Designing a nanobody against acyl carrier protein

The chemical problem here was a small, acidic target whose carboxylates are interspersed with aliphatic side chains. Covering such a surface strips water from polar groups, and a binder has to repay that cost. The target was an acyl carrier protein from Alphaproteobacteria, and the binder was a 124-residue nanobody.

Target sequence: MEQKLITVVAAALGVDPELLKLDSAAGEIEAWDSVAQINIVSEVEEEFGVSIPIEKIAELHTIRDFLLYLGAK

Starting nanobody: QVQLVESGGGLVQTGDSLRLSCAASGRTISTYHMGWFRQAPGKERELVAAILRKRGLAYYADFAKGRFTISRDNAKNMLYLRMSSLKPEDTAVYYCAASAGRRLSARPEEYDYWGQGTQVTVSS

Co-folded model of the target and the binder:
Amino acid sequence: MEQKLITVVAAALGVDPELLKLDSAAGEIEAWDSVAQINIVSEVEEEFGVSIPIEKIAELHTIRDFLLYLGAK
Amino acid sequence: QVQLVESGGGLVQTGDSLRLSCAASGRTISTYHMGWFRQAPGKERELVAAILRKRGLAYYADFAKGRFTISRDNAKNMLYLRMSSLKPEDTAVYYCAASAGRRLSARPEEYDYWGQGTQVTVSS
Repeated sequence: MEQKLITVVAAALGVDPELLKLDSAAGEIEAWDSVAQINIVSEVEEEFGVSIPIEKIAELHTIRDFLLYLGAK
Repeated sequence: QVQLVESGGGLVQTGDSLRLSCAASGRTISTYHMGWFRQAPGKERELVAAILRKRGLAYYADFAKGRFTISRDNAKNMLYLRMSSLKPEDTAVYYCAASAGRRLSARPEEYDYWGQGTQVTVSS
């Protein structure tokens, strides 16, 4: 689950997944702007079959934060 | 191929609200990321707001946040832009656009289909 999530986020950002880890954050990655955030959420929802509440999207600062919505710890 | 026709523009005063409509035909808008762009005289066409093809996740340009709302009605095949607290700086031709791309984009080059535009003029 975690590696799959990292891979999905990396694809949405257009970066090498080896450059990312769970604590990688939007503030650290220039490609992770507000448009990218919307695309990342869309790709994660599609790949994992989940729906992230719209009001929670702005609170997703790190890749780890997405785990709350995928049923992982 | 989708055809897009905007309506709802006009002359309004500072502080007014206005709702733009975009009627689509040929294909359902659910197959596209949809966007509203605007272009003032002598300026580049710029994204106002865009909405993902599958659900109501939307991007807003900084100038639009808190004032404008993009929405769509898949059953009616309509895209909307509700604009409130209008300012003279919002004066522009507003365009409806559709992209078949995988990802939402702020770049006009990524949109395949365009309406002919509707004029919005905001007076002081």

Every structure and binding effect below was computed, not measured. Numbering is sequential along each chain and follows no antibody scheme. Residues belong to the nanobody unless marked as the target's. Each candidate was made from the best design so far, the incumbent, and compared with it.

1. Tyrosine 59 went to arginine in CDR2, and leucine 104 to valine in CDR3. The starting design had no reliable pose, so neither original residue had assignable contacts. With these changes introduced, predicted affinity fell. The candidate could not be placed reliably either, which left the loss unexplained.

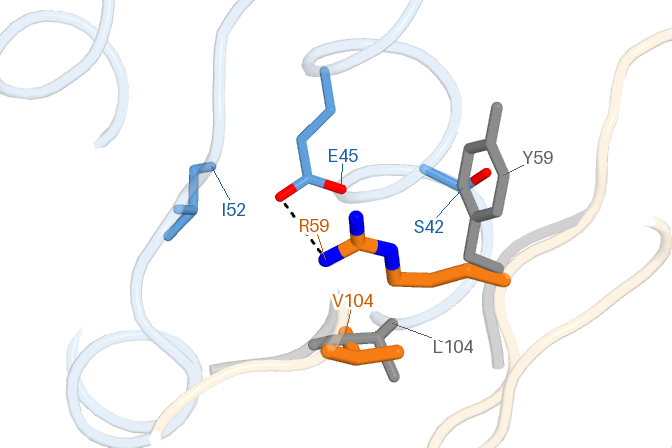
Tyrosine 59 to arginine and leucine 104 to valine, with the old binder laid onto the new pose, old side chains gray, new ones orange, and target Ser42, Glu45 and Ile52 blue. These views use one predicted model apiece and draw its polar contacts as dashes; only those that persist from model to model count as bonds in the text.

2. Tyrosine 59 went to lysine and leucine 104 to aspartate, putting charges at two positions whose partners were unknown. Scoring suggested poorer binding. No trustworthy pose emerged to show which change was responsible.

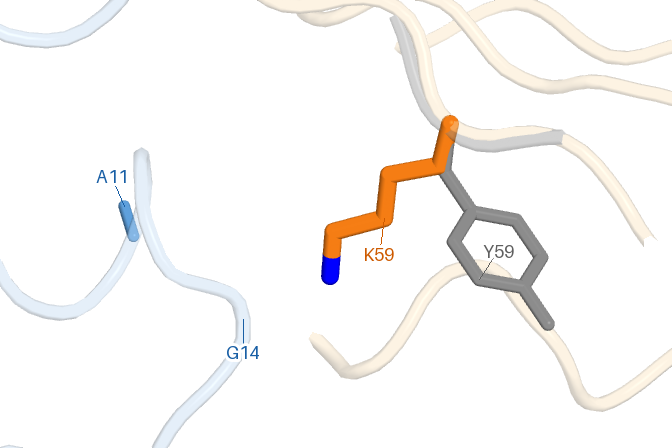
Tyrosine 59 to lysine, with target Ala11 and Gly14 and the old binder laid onto the new pose.

3. Tyrosine 59 went to proline and CDR3 arginine 103 to lysine, again with no contacts to go on. With the incumbent as the baseline, computed affinity stayed about level. The binding geometry remained uncertain, and neither change was kept.

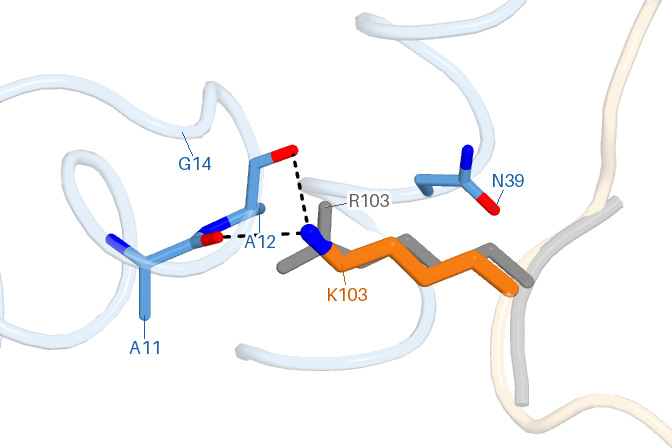
Arginine 103 to lysine, with target Ala11, Ala12, Gly14 and Asn39.

4. Leucine 57 went to histidine in CDR2, and arginine 102 to lysine in CDR3. Neither had an established partner. The pair left predicted binding roughly as it was and produced no dependable pose, so the starting design stayed.

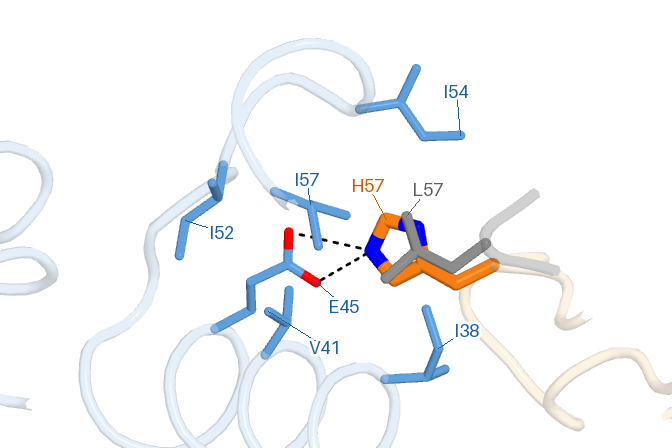
Leucine 57 to histidine, with target Ile38, Val41, Glu45, Ile52, Ile54 and Ile57.

5. CDR2 arginine 55 went to tyrosine and arginine 102 to phenylalanine, trading two positive charges with unknown contacts for rings. This candidate was expected to bind less avidly than the incumbent. Losing attraction to an acidic target was a plausible cause, though there was no credible pose to check it against.

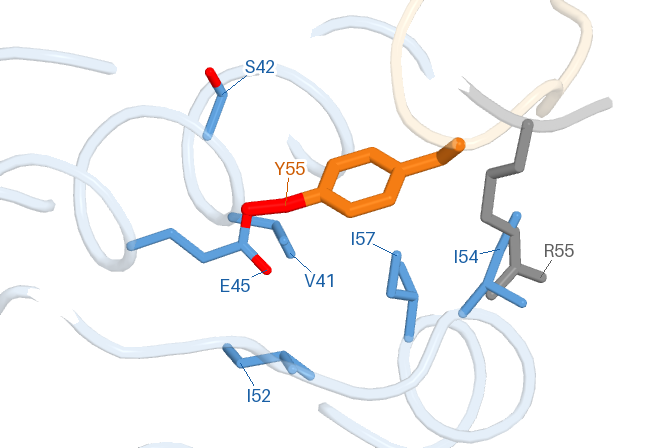
Arginine 55 to tyrosine, with target Val41, Ser42, Glu45 and Ile52 and the old binder laid onto the new pose.

6. Leucine 57 went to phenylalanine and leucine 104 to tyrosine, enlarging two side chains not yet located on the target. As a variant of the incumbent, this was a weaker predicted binder. Its placement was also unresolved, so contacts offered no explanation.

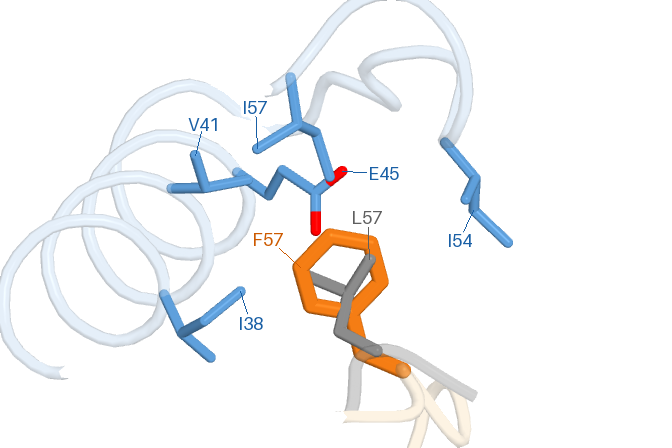
Leucine 57 to phenylalanine, with target Ile38, Val41, Glu45, Ile54 and Ile57.

7. Alanine 58 went to methionine in CDR2, and arginine 103 to tyrosine in CDR3, both without known contacts. With these changes introduced, predicted affinity rose sharply, and the candidate became the incumbent. A credible pose appeared, with Tyr103 lying against the target's Ala12, Asn39 and Glu43, while Met58 only grazed target Ile38. A broad ring seemed suited to spanning that partly polar helical surface, although the two changes were not tested separately.

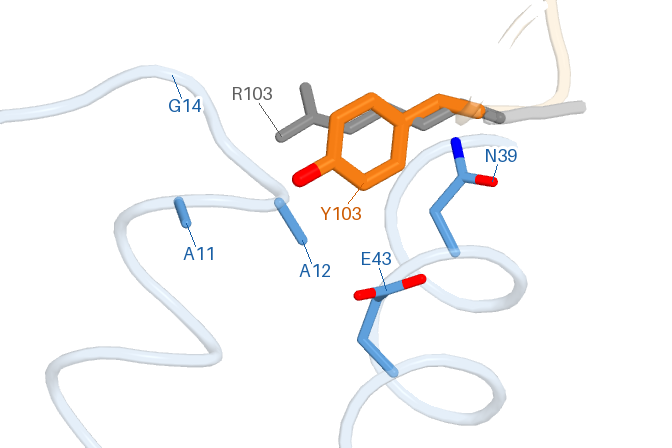
Arginine 103 to tyrosine, with target Ala11, Ala12, Gly14, Asn39 and Glu43.

8. Arginine 102 went to tyrosine and tyrosine 103 to threonine. Arg102 had formed a salt bridge with target Glu43, and Tyr103 had covered target Ala12, Asn39 and Glu43. Scoring suggested far poorer binding, and the pose became unreliable. Moving the ring one position along probably could not make up for losing both the charge pair and the broad contact at 103.

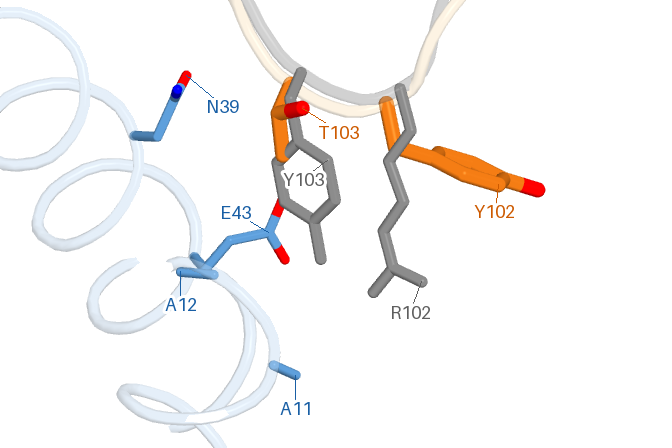
Tyrosine 103 to threonine and arginine 102 to tyrosine, with target Ala11, Ala12, Asn39 and Glu43.

9. Tyrosine 59 went to proline and CDR3 serine 105 to aspartate. Tyr59 had rested on target Ser34 and Val35, and Ser105 had just brushed that valine. Against the incumbent, the pair lowered computed affinity greatly, leaving no dependable pose. Proline removed a ring and constrained the backbone, while aspartate may have been repelled by the acidic target. The same proline had seemed harmless in candidate 3, perhaps because there was then no settled interface to lose.

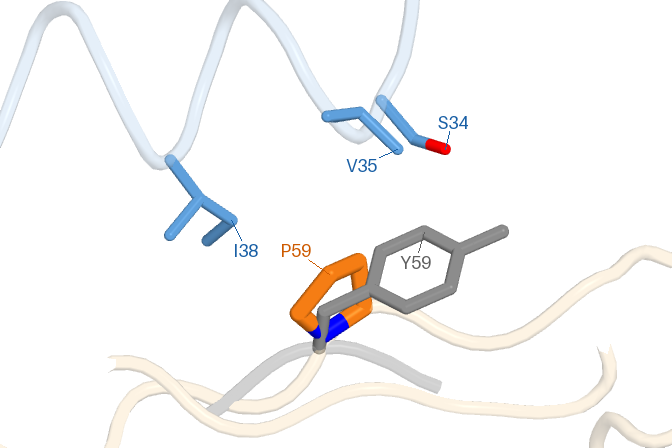
Tyrosine 59 to proline, with target Ser34, Val35 and Ile38.

10. Threonine 31 went to glutamate in CDR1, and leucine 52 to asparagine in CDR2. Thr31 had made no lasting contact, whereas Leu52 had leaned on target Ile38. The changes strengthened predicted binding and were carried forward. Asn52 kept that contact and added a hydrogen bond to target Ser42, while Glu31 found no steady partner. Leu57 shifted from target Ser42 to target Ile57, and Leu104 reached target Ile38. The likely benefit was better matching, with an amide at the hydroxyl and leucines on hydrocarbon, though a contribution from Glu31 could not be excluded.

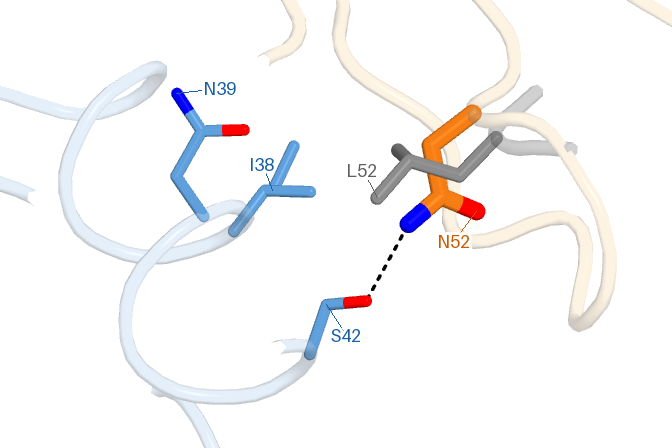
Leucine 52 to asparagine, with target Ile38, Asn39 and Ser42.

11. Tyrosine 59 went to valine and serine 105 to phenylalanine. Tyr59 had covered target Ser34 and Val35, with Ser105 at the edge of the latter. The candidate was expected to bind far less avidly than the incumbent. Val59 touched target Val35 and Ile38 but not Ser34, Phe105 hardly reached the target, and Leu104 lost target Ile38. The new ring apparently added bulk without replacing the packing of the old one.

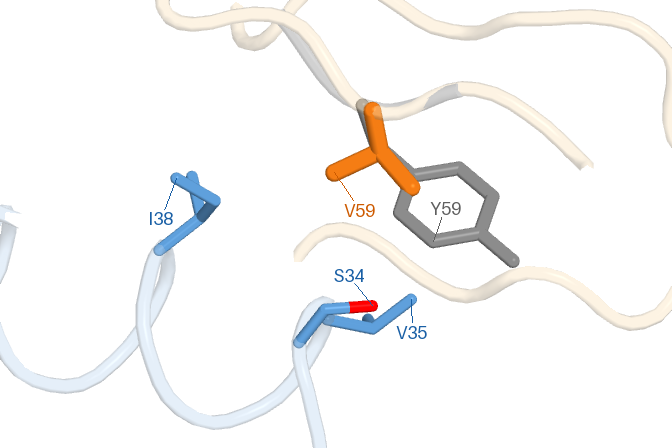
Tyrosine 59 to valine, with target Ser34, Val35 and Ile38.

12. Tyrosine 32 went to leucine in CDR1, and alanine 106 to glutamine in CDR3. Tyr32 had lacked a consistent contact, and Ala106 had only skimmed target Val35. This variant was a stronger predicted binder and replaced the incumbent. Gln106 settled against target Val35, while Leu32 made no steady contact. Arg53 gained salt bridges to target Glu43 and Glu46, although Arg55 lost its packing against target Glu45. Glutamine's reach and the new charge pairs probably helped, but either change could have caused the rearrangement.

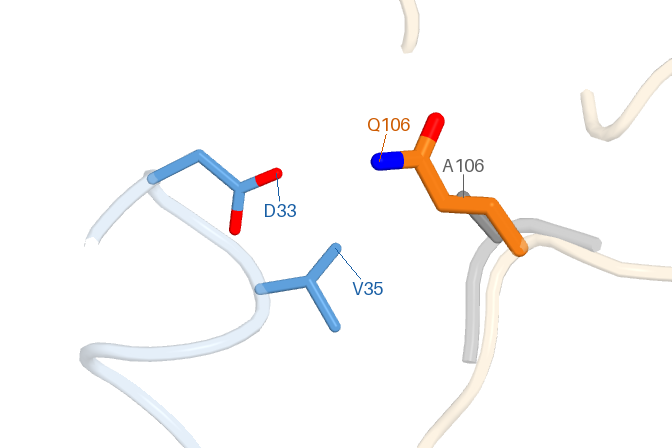
Alanine 106 to glutamine, with target Asp33 and Val35.

13. Tyrosine 103 went to isoleucine and serine 105 to aspartate. The ring had spanned target Ala12, Asn39 and Glu43, and the serine had lightly touched target Val35. With both changes introduced, modelled affinity fell steeply, and the binder could no longer be placed with confidence. A branched side chain may have been a poor substitute for a flat ring, and the added carboxylate may have been unwelcome near target Asp33.

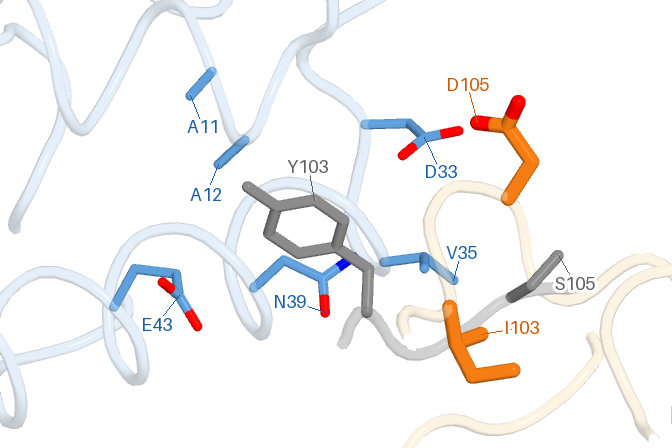
Tyrosine 103 to isoleucine and serine 105 to aspartate, laid onto the earlier design's pose, with target Ala12, Asp33, Val35, Asn39 and Glu43.

14. Asparagine 52 went to histidine and tyrosine 103 back to arginine. Asn52 had touched target Ile38 and hydrogen-bonded to target Ser42, while Tyr103 had lain across target Ala12, Asn39 and Glu43. Scoring suggested much poorer binding. Yet His52 kept both interactions, and Arg103 contacted target Ala12 and Asn39, paired with target Glu43 and hydrogen-bonded to the backbone of target Ala11. Gln106 also gained a hydrogen bond to target Asp33, and Arg55 regained packing against target Glu45. Arg53, however, lost both salt bridges. That loss and the missing ring may have outweighed the new polar contacts, which carry a desolvation cost.

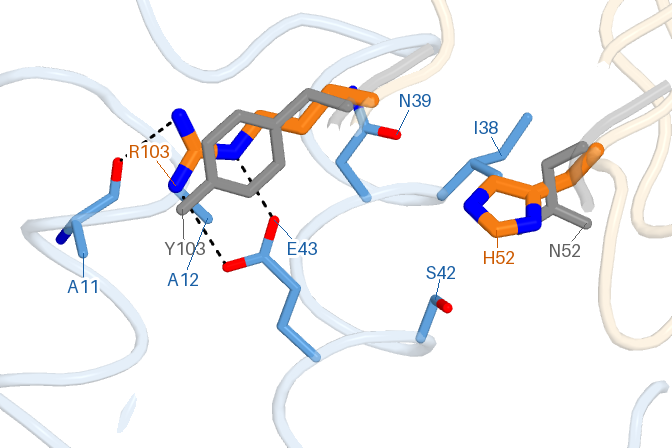
Tyrosine 103 to arginine and asparagine 52 to histidine, with target Ala11, Ala12, Ile38, Asn39, Ser42 and Glu43.

15. Tyrosine 59 went to alanine and serine 105 to aspartate. Both had touched target Val35, the serine only faintly. Relative to the incumbent, the changes lowered predicted affinity. Ala59 and Asp105 kept those contacts, but Gln106 lost its packing against the valine and Arg53 lost its bridge to target Glu43. Either the smaller side chain or the added charge could have loosened the surrounding interface.

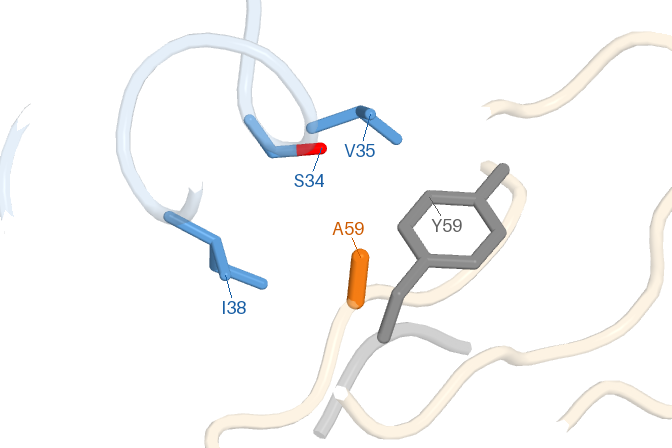
Tyrosine 59 to alanine, with target Ser34, Val35 and Ile38.

16. Methionine 58 went to glutamine and leucine 104 to tyrosine. Met58 had scarcely met target Ile38, whereas Leu104 had nestled against target Val35 and Ile38, its backbone hydrogen-bonded to target Asn39. The pair weakened computed binding severely, and no reliable pose remained. Tyrosine was probably too bulky for the leucine's place, consistent with candidate 6, though neither candidate isolated it.

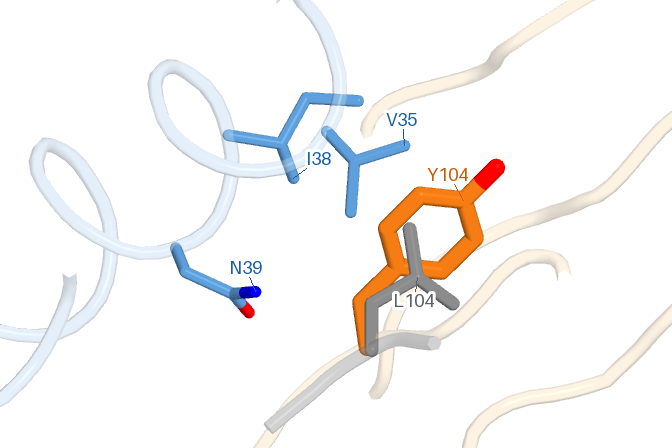
Leucine 104 to tyrosine, with target Val35, Ile38 and Asn39.

17. Asparagine 52 went to threonine and serine 105 to alanine. Asn52 had engaged target Ile38 and Ser42, and Ser105 had grazed target Val35. The candidate was expected to bind less avidly than the incumbent. Thr52 lost the hydrogen bond and hardly reached target Ile38, while Ala105 had no steady contact. Leu104 lost its packing against target Val35 and Ile38, although Tyr59 gained target Ile38 and Arg55 settled against target Glu45. Threonine was plausibly too short to do the asparagine's job, but the serine may also have supported CDR3.

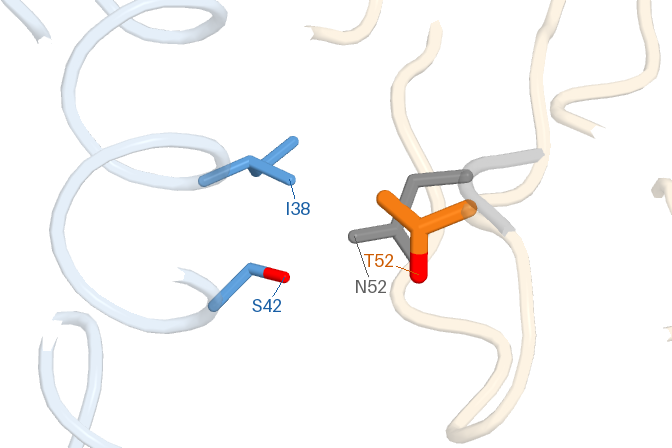
Asparagine 52 to threonine, with target Ile38 and Ser42.

The best design was candidate 12, which carried Glu31, Leu32, Asn52, Met58, Tyr103 and Gln106. It was predicted to bind far better than the start, with moderate confidence in its modelled interface.

Final nanobody: QVQLVESGGGLVQTGDSLRLSCAASGRTISELHMGWFRQAPGKERELVAAINRKRGLMYYADFAKGRFTISRDNAKNMLYLRMSSLKPEDTAVYYCAASAGRYLSQRPEEYDYWGQGTQVTVSS

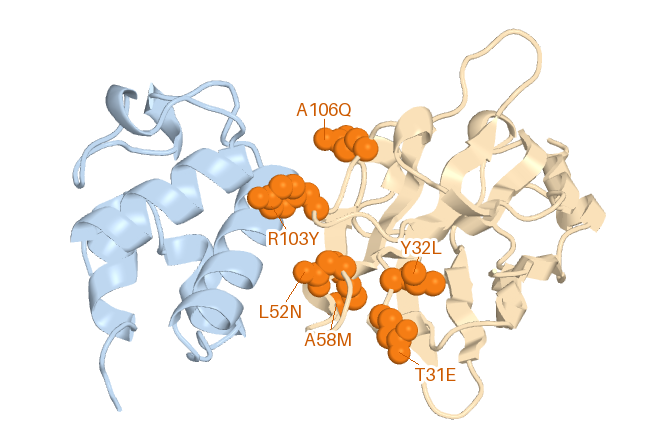
The whole final complex, with the target pale blue, the binder pale orange and side chains that differ from the start as orange spheres.

For this target, the predictions favored hydrophobic packing flanked by positive charge. Leu104 covered target Val35 and Ile38, Leu57 met target Ile38, Val41 and Ile57, and Tyr59 and Gln106 rested against target Val35. Arg102 paired with target Glu43, Arg53 with target Glu43 and Glu46, and Arg55 with target Glu45, while also hydrogen-bonding to the backbone of target Ile52. The mixed surface nearby was best served by a tyrosine at 103, lying across target Ala12, Asn39 and Glu43, and a compact amide at 52 that reached target Ser42.

The predictions disfavored replacing the rings at 59 and 103 once an interface had formed, exchanging the leucine at 104, trading interface arginines for aromatics, and putting an acid or a large ring at 105. Because the changes came in pairs, each of these preferences remained an inference.